User: How can a small helical binder grip a site that combines a greasy helix face, charged side chains and strands bearing a tryptophan? The target is a DUF6878 domain-containing protein from Burkholderia.

Target: MSNPKADLSAIVLEHVHGAVASKYDELIAHTKATLLEAMATAGVVQCMISYAGFGDSGDVNDVHLTSQDGAPMSALGTVDIAVQDNRYVDGAWTASTGSKTMSISEALSYFADLVVNRYHPGFENNDGGSGEVYLEVDTSRVWNEHRDYYTESIYSEHDL

Starting binder: MAKLLLKKLSGNLSDAEALEIIEEGIKYLFEMAQSPDPDFEKTKEQYKEVKDFAVYYFGEPMLEVFEYLKKILELFFGEEFEDV

This is the structural model for those sequences.
Amino acid sequence: MSNPKADLSAIVLEHVHGAVASKYDELIAHTKATLLEAMATAGVVQCMISYAGFGDSGDVNDVHLTSQDGAPMSALGTVDIAVQDNRYVDGAWTASTGSKTMSISEALSYFADLVVNRYHPGFENNDGGSGEVYLEVDTSRVWNEHRDYYTESIYSEHDL
Amino acid sequence: MAKLLLKKLSGNLSDAEALEIIEEGIKYLFEMAQSPDPDFEKTKEQYKEVKDFAVYYFGEPMLEVFEYLKKILELFFGEEFEDV
Repeated sequence: MSNPKADLSAIVLEHVHGAVASKYDELIAHTKATLLEAMATAGVVQCMISYAGFGDSGDVNDVHLTSQDGAPMSALGTVDIAVQDNRYVDGAWTASTGSKTMSISEALSYFADLVVNRYHPGFENNDGGSGEVYLEVDTSRVWNEHRDYYTESIYSEHDL
Repeated sequence: MAKLLLKKLSGNLSDAEALEIIEEGIKYLFEMAQSPDPDFEKTKEQYKEVKDFAVYYFGEPMLEVFEYLKKILELFFGEEFEDV
């Protein structure tokens, strides 16, 4: 006989995981739209954001911007990014959608973190990984390329 | 539980840690409902605490999940969880 209480708990946990995914999907969609608009206004045609992590240390998001001429560029200016604004007030947590002003570069790095947390959580653990997030203004195409690393060993020995 | 409360107050939780807290809280709710002499008021209180944390950390999508959980728990007790 199955354990119906265990089945119910597992079903509820599946819904929890779906809600977490929904949070990231919502933030990704909103931030994508905001960033594509900001990039267009700033004259940026393409962005590549690279990330890497290993040994439980993930972190360095390098933002690379390309102008219409194909040359590297920097973007000046800021954007307002919708974020979840949470506070502990009077013994209770409250949640609201707030806004945070970031440089365009900071917002692009934040966007890459959203993508990584959505699709590759924990990639920096064990053997680590690396990847890139791309945004193209003209096509509105946004995609992620990711690699998880693994370790092989080759045995040898030598008498001395 | 005291370790989880300290983490909540510190505000330095990763998404993975927050998810673990929520999962442990939900599992504990089902354990409370399965106990030989289940305590309705204590279970309702724990439900509210886990719900409030989950909504705080992961936002509005958690509301539907916790409405579903609430209905399941109400069936176990045969009573409604008012005000939660």

Reply: It has to cover nonpolar surface while leaving polar groups a partner or access to water. Every structure and outcome here comes from computational prediction, not measurement.

User: The first round is D15E/F30Y/Y56W. Binder Asp15 hydrogen-bonds to target Tyr24, Phe30 covers target Leu8, Ser9 and Val12, and Tyr56 meets target Gln84, Asn86 and Trp93. What happens?

Reply: Computed binding goes down sharply, so the start remains the running best. No reliable bound arrangement emerges. All three side chains grow, so crowding is possible, but the contacts cannot confirm it.

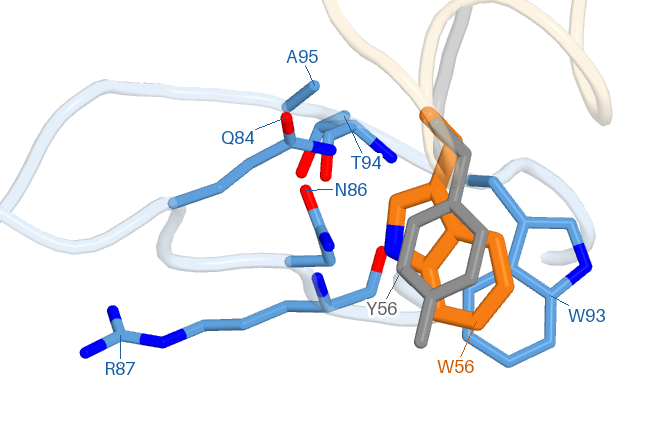
Y56W overlaid on the starting pose near target Gln84, Asn86 and Trp93, with the old side chain gray, the new orange and target residues blue. Each close-up shows one of several predicted models, with close polar atoms joined by dashes; the discussion ignores those that don't recur across predictions.

User: What about I26V/V55I/P61Y? Binder Ile26 touches target Val12 and Leu13, Val55 grazes target Gln84 and Ala95, and Pro61 rests on target Ala19 and Ser22.

Reply: A predicted gain makes this the running best. Val26 keeps both contacts, and Ile55 brushes target Asn86 and Trp93. Tyr61 keeps proline's partners, adds target Lys23 and hydrogen-bonds to target Glu26. That extra reach may explain the gain, though no mutation is isolated.

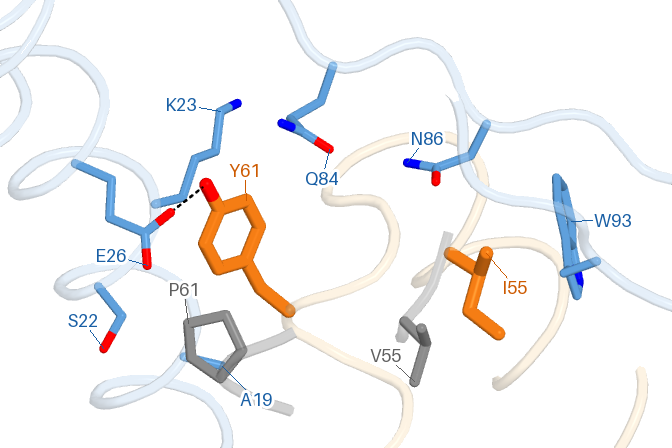
P61Y and V55I with target Ala19, Ser22, Lys23, Glu26 and Trp93.

User: And D15A/K27R/Y57F? Binder Asp15 now bonds to target Lys23 and Tyr24, Lys27 touches target Leu13, and Tyr57 skims target Lys23.

Reply: These are expected to enhance affinity and are carried forward. Ala15 meets target Asn117, Arg27 stays on Leu13, and Phe57's backbone hydrogen-bonds to Lys23. Binder Phe58 gains Tyr24. Perhaps covering that ring repays the lost salt bridge.

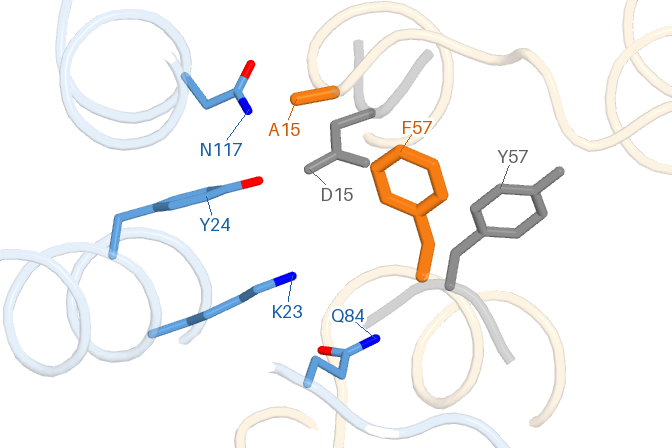
D15A and Y57F with target Lys23, Tyr24, Gln84 and Asn117.

User: Binder Val26 contacts target Val12 and Leu13, and Arg27 also touches Leu13. How does V26L/R27L fare?

Reply: The pair is predicted to be deleterious and is dropped. Leu26 loses Val12, while Leu27 leaves Leu13 and only grazes target Ser9. Shape probably matters more here than added hydrophobicity.

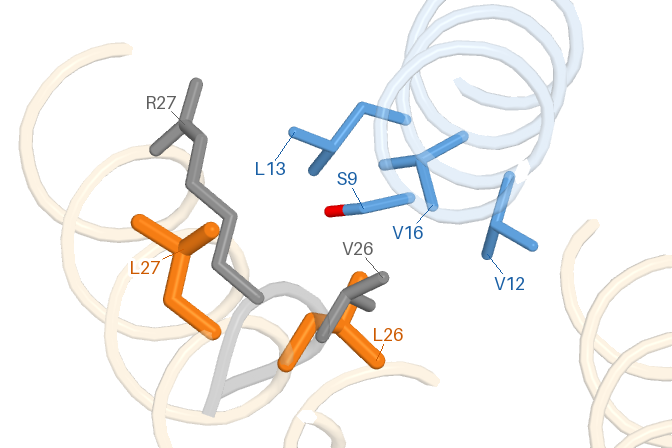
V26L and R27L with target Ser9, Val12, Leu13 and Val16.

User: Next is E23P/I55T/F57Y. Binder Glu23 touches target Leu13 and hydrogen-bonds to target His17, Ile55 lightly meets the strands, and Phe57's backbone bonds to target Lys23.

Reply: The predicted loss is large, and the running best stands. Tyr57 keeps its bond and Thr55 stays marginal, but Pro23 loses His17, and binder Tyr56 loses its bond to target Gln84. Proline lacks a backbone NH and may distort the binder's second helix.

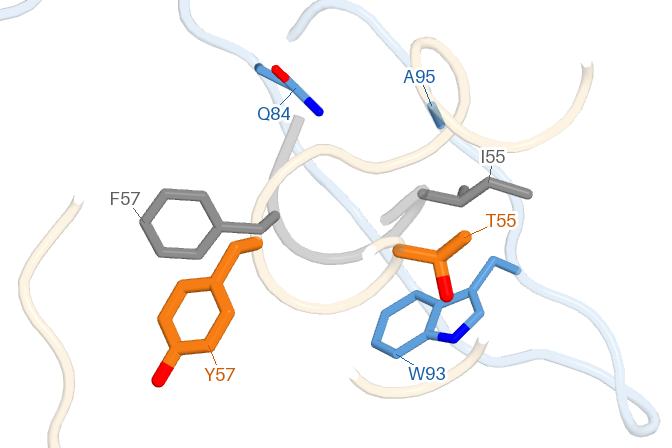
I55T and F57Y with target Gln84, Trp93 and Ala95.

User: What does K7L/L63I do, given that neither binder residue steadily touches the target?

Reply: Computed binding goes up, giving a new running best. Neither replacement makes steady contact. Binder Glu60 gains a salt bridge to target Lys23, which binder Phe57 and Phe58 release. Any effect is presumably indirect.

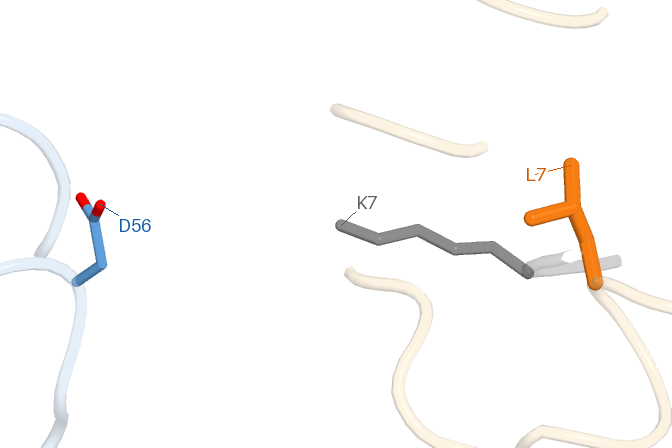
K7L with target Asp56.

User: Consider K8W/D52F/Y61I. Binder Lys8 grazes target Trp93, Asp52 lies against it, and Tyr61 spans target Ala19, Ser22, Lys23 and Glu26.

Reply: This is expected to reduce affinity greatly and is discarded. Trp8 finds no steady partner, Phe52 stays on Trp93, and Ile61 keeps only Ala19 and Ser22. Binder Lys48's hydrogen bond to target Gly91 disappears too. Isoleucine's shorter reach and missing hydroxyl may contribute.

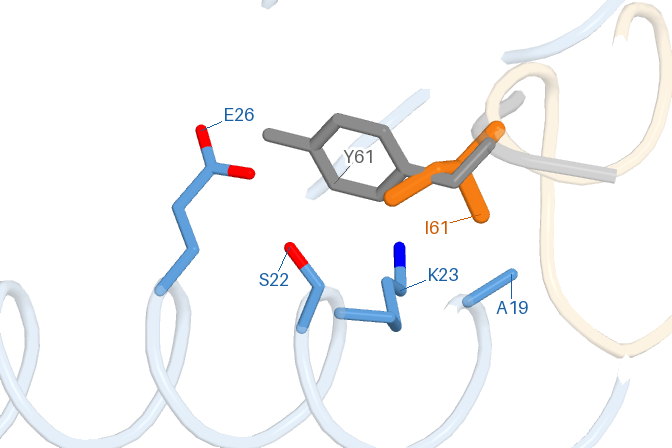
Y61I with target Ala19, Ser22, Lys23 and Glu26.

User: And F58Q/V65A/V84P? Binder Phe58 covers target Val20 and Tyr24, Val65 touches target His15 and Val16, and Val84 has no steady contact.

Reply: Computed binding drops steeply, so nothing is kept. Gln58 holds Val20 and hydrogen-bonds to target Lys23 but loses Tyr24, and binder Glu60's salt bridge breaks. Ala65 keeps its partners, and Pro84 has none. Thinner nonpolar coverage is a plausible cause.

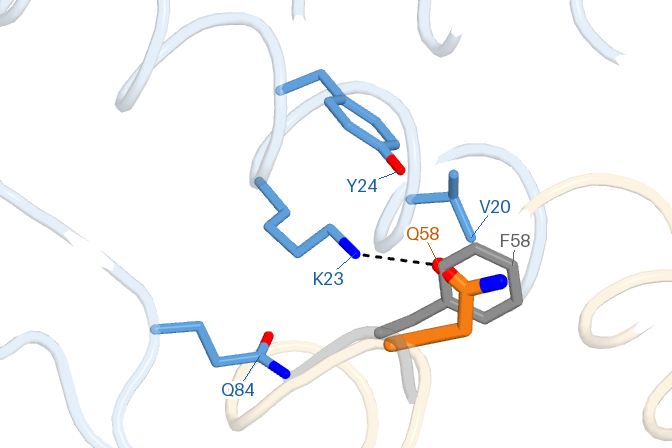
F58Q with target Val20, Lys23 and Tyr24.

User: What of S14T/F30V/Q46L? Binder Ser14 skims target Glu124, Phe30 covers target Leu8, Ser9 and Val12, and Gln46 lacks a steady partner.

Reply: The set is predicted to be beneficial and becomes the running best. Thr14 still skims Glu124, Leu46 stays unengaged, and Val30 keeps only Leu8. The contacts do not explain the gain.

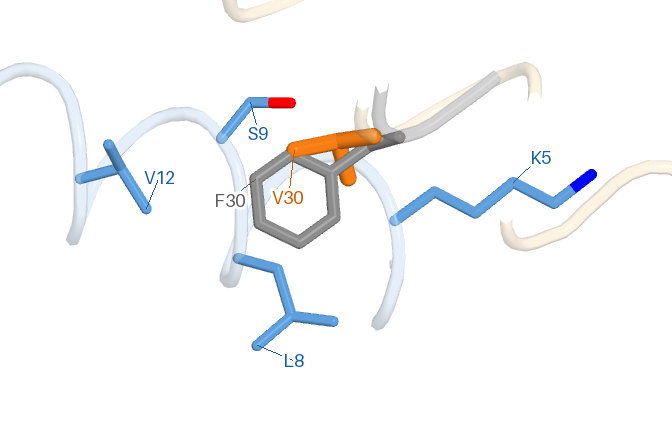
F30V with target Leu8, Ser9 and Val12.

User: Now T14K/Y56S/Y61Q. Binder Thr14 brushes target Glu124, Tyr56 holds target Gln84, Asn86 and Trp93, and Tyr61 bridges from target Ala19 to Glu26.

Reply: A large predicted loss leaves the running best in place. Lys14 forms a salt bridge with Glu124, and Gln61 keeps the Glu26 hydrogen bond but loses target Ser22. Ser56 loses Asn86, and binder Asp52 and Ile55 leave Trp93. Polar bonds apparently cannot replace the two rings.

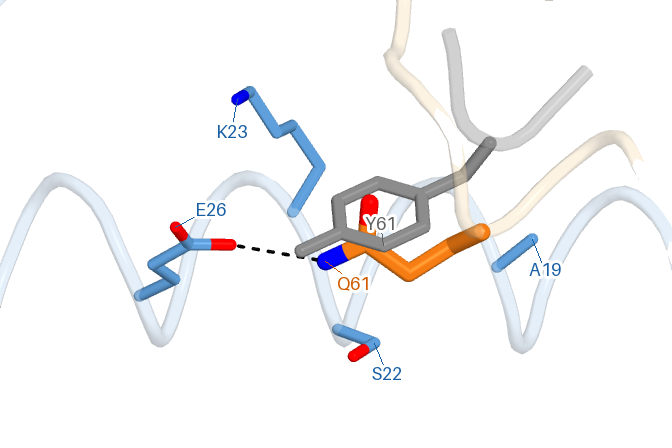
Y61Q with target Ala19, Ser22, Lys23 and Glu26.

User: How about Q34F/K48N/E60Q? Binder Gln34 touches target Lys5, Lys48 bonds to target Gly91's backbone, and Glu60 pairs with target Lys23 while sitting near the like-charged Glu26.

Reply: Computed binding goes down, and the set is dropped. Phe34 adds target Pro4, but Asn48 loses its bond and Gln60 touches only target Ser96. Losing two polar links probably outweighs any relief from repulsion.

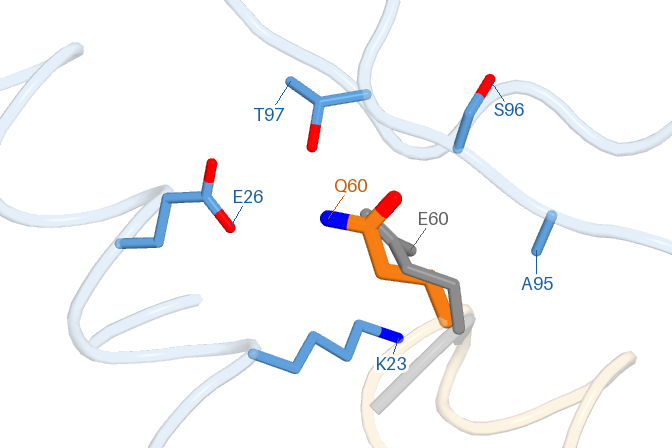
E60Q with target Lys23, Glu26, Ala95 and Ser96.

User: Binder Leu5 and Glu64 have no steady target contact. What follows from L5Q/E64P?

Reply: They are expected to reduce affinity and are not kept. Neither new residue engages, but binder Glu60 loses close packing with target Lys23 and Ser96. Proline may disturb the fourth helix, which carries Glu60.

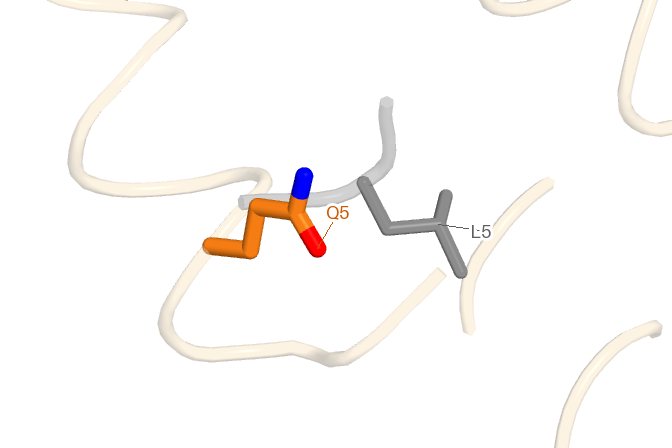
L5Q, with the old binder overlaid on the new pose and no target residue near enough to draw.

User: What about I22L/Y56F/F58L? Binder Ile22 touches target Val16, Tyr56's backbone bonds to target Gln84 and Asn86, and Phe58 covers target Val20 and Tyr24.

Reply: These are predicted to be strongly deleterious, so the running best holds. The binder shifts position. Leu22 keeps Val16, Phe56 lies along target Asn86 and Trp93 to Ala95 without either bond, and Leu58 trades Tyr24 for Ala19. Even conservative swaps may alter how the helices seat.

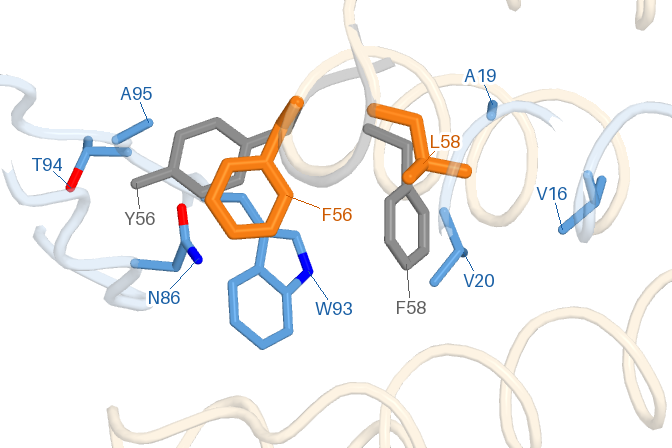
Y56F and F58L near target Val20, Asn86 and Trp93, with the old binder overlaid on the new pose.

User: And R27L/I63L/L69K? Binder Arg27 touches target Leu13, Ile63 grazes target Thr94, and Leu69 sits against target Val12.

Reply: Computed binding falls a long way, and the set is discarded. With no dependable pose, contacts offer no explanation. Lys69 may push a charge against nonpolar surface, although R27L also features in an earlier predicted loss.

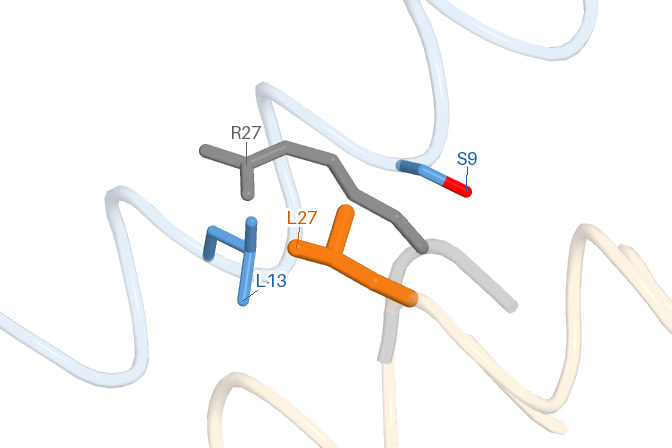
R27L with target Ser9 and Leu13.

User: How does K48L/I55L/F76Q do? Binder Lys48 bonds to target Gly91, Ile55 rests on target Trp93 and Thr94, and Phe76 covers target Leu8.

Reply: It gives a predicted loss and is not adopted. Leu48 cannot supply the hydrogen bond, Leu55 only grazes target Ala95, and Gln76 scarcely reaches Leu8. Binder Glu60's salt bridge also goes. The cost may be shared among these sites.

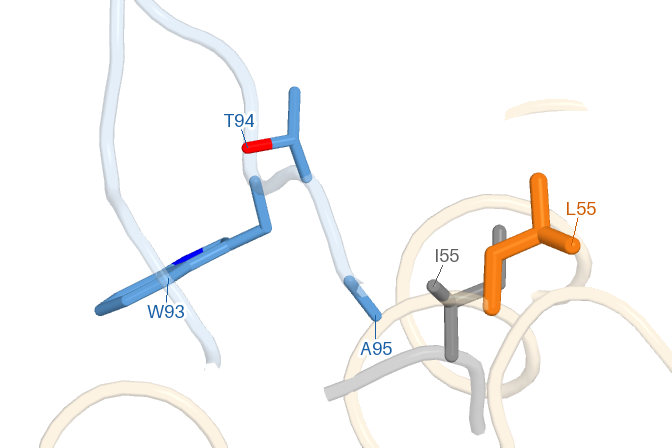
I55L with target Trp93, Thr94 and Ala95.

User: Which design is best overall?

Reply: The one from round nine, with computed binding far above the start and a confidently predicted interface. It combines I26V/V55I/P61Y, D15A/K27R/Y57F, K7L/L63I and S14T/F30V/Q46L.

Final binder: MAKLLLLKLSGNLTAAEALEIIEEGVRYLVEMAQSPDPDFEKTKELYKEVKDFAIYFFGEYMIEVFEYLKKILELFFGEEFEDV

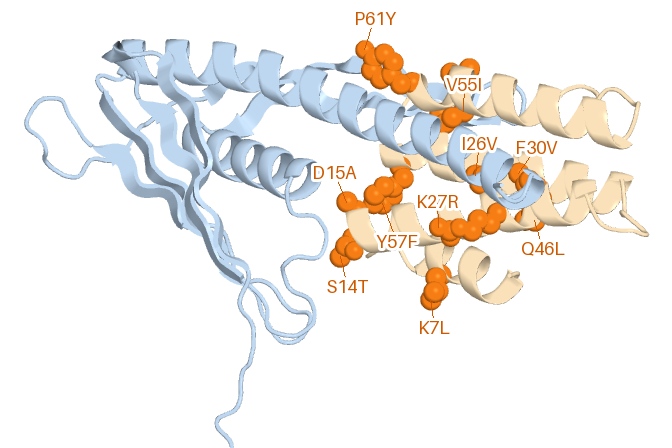
The final complex, with the target pale blue, the binder pale orange and side chains changed from the start as orange spheres.

User: What does this target want from a binder?

Reply: The predictions favor fitted nonpolar side chains along the target helix from Leu8 to Val16: binder Ile22, Val26, Val30, Met62, Val65, Tyr68, Leu69 and Phe76. They favor rings farther along, with binder Phe58 over target Val20 and Tyr24, and Tyr61 reaching target Glu26. At the strands, binder Tyr56 and the branched Ile55 meet target Trp93.

The favored polar links join binder Glu23 to target His17, binder Lys48 to target Gly91's backbone, and binder Glu60 to target Lys23.

The predictions disfavor sets that put proline at binder positions 23 or 64, replace the rings at 56, 58 or 61, or place a charge against target Val12. Because the mutations come in groups, each single-position preference remains an inference.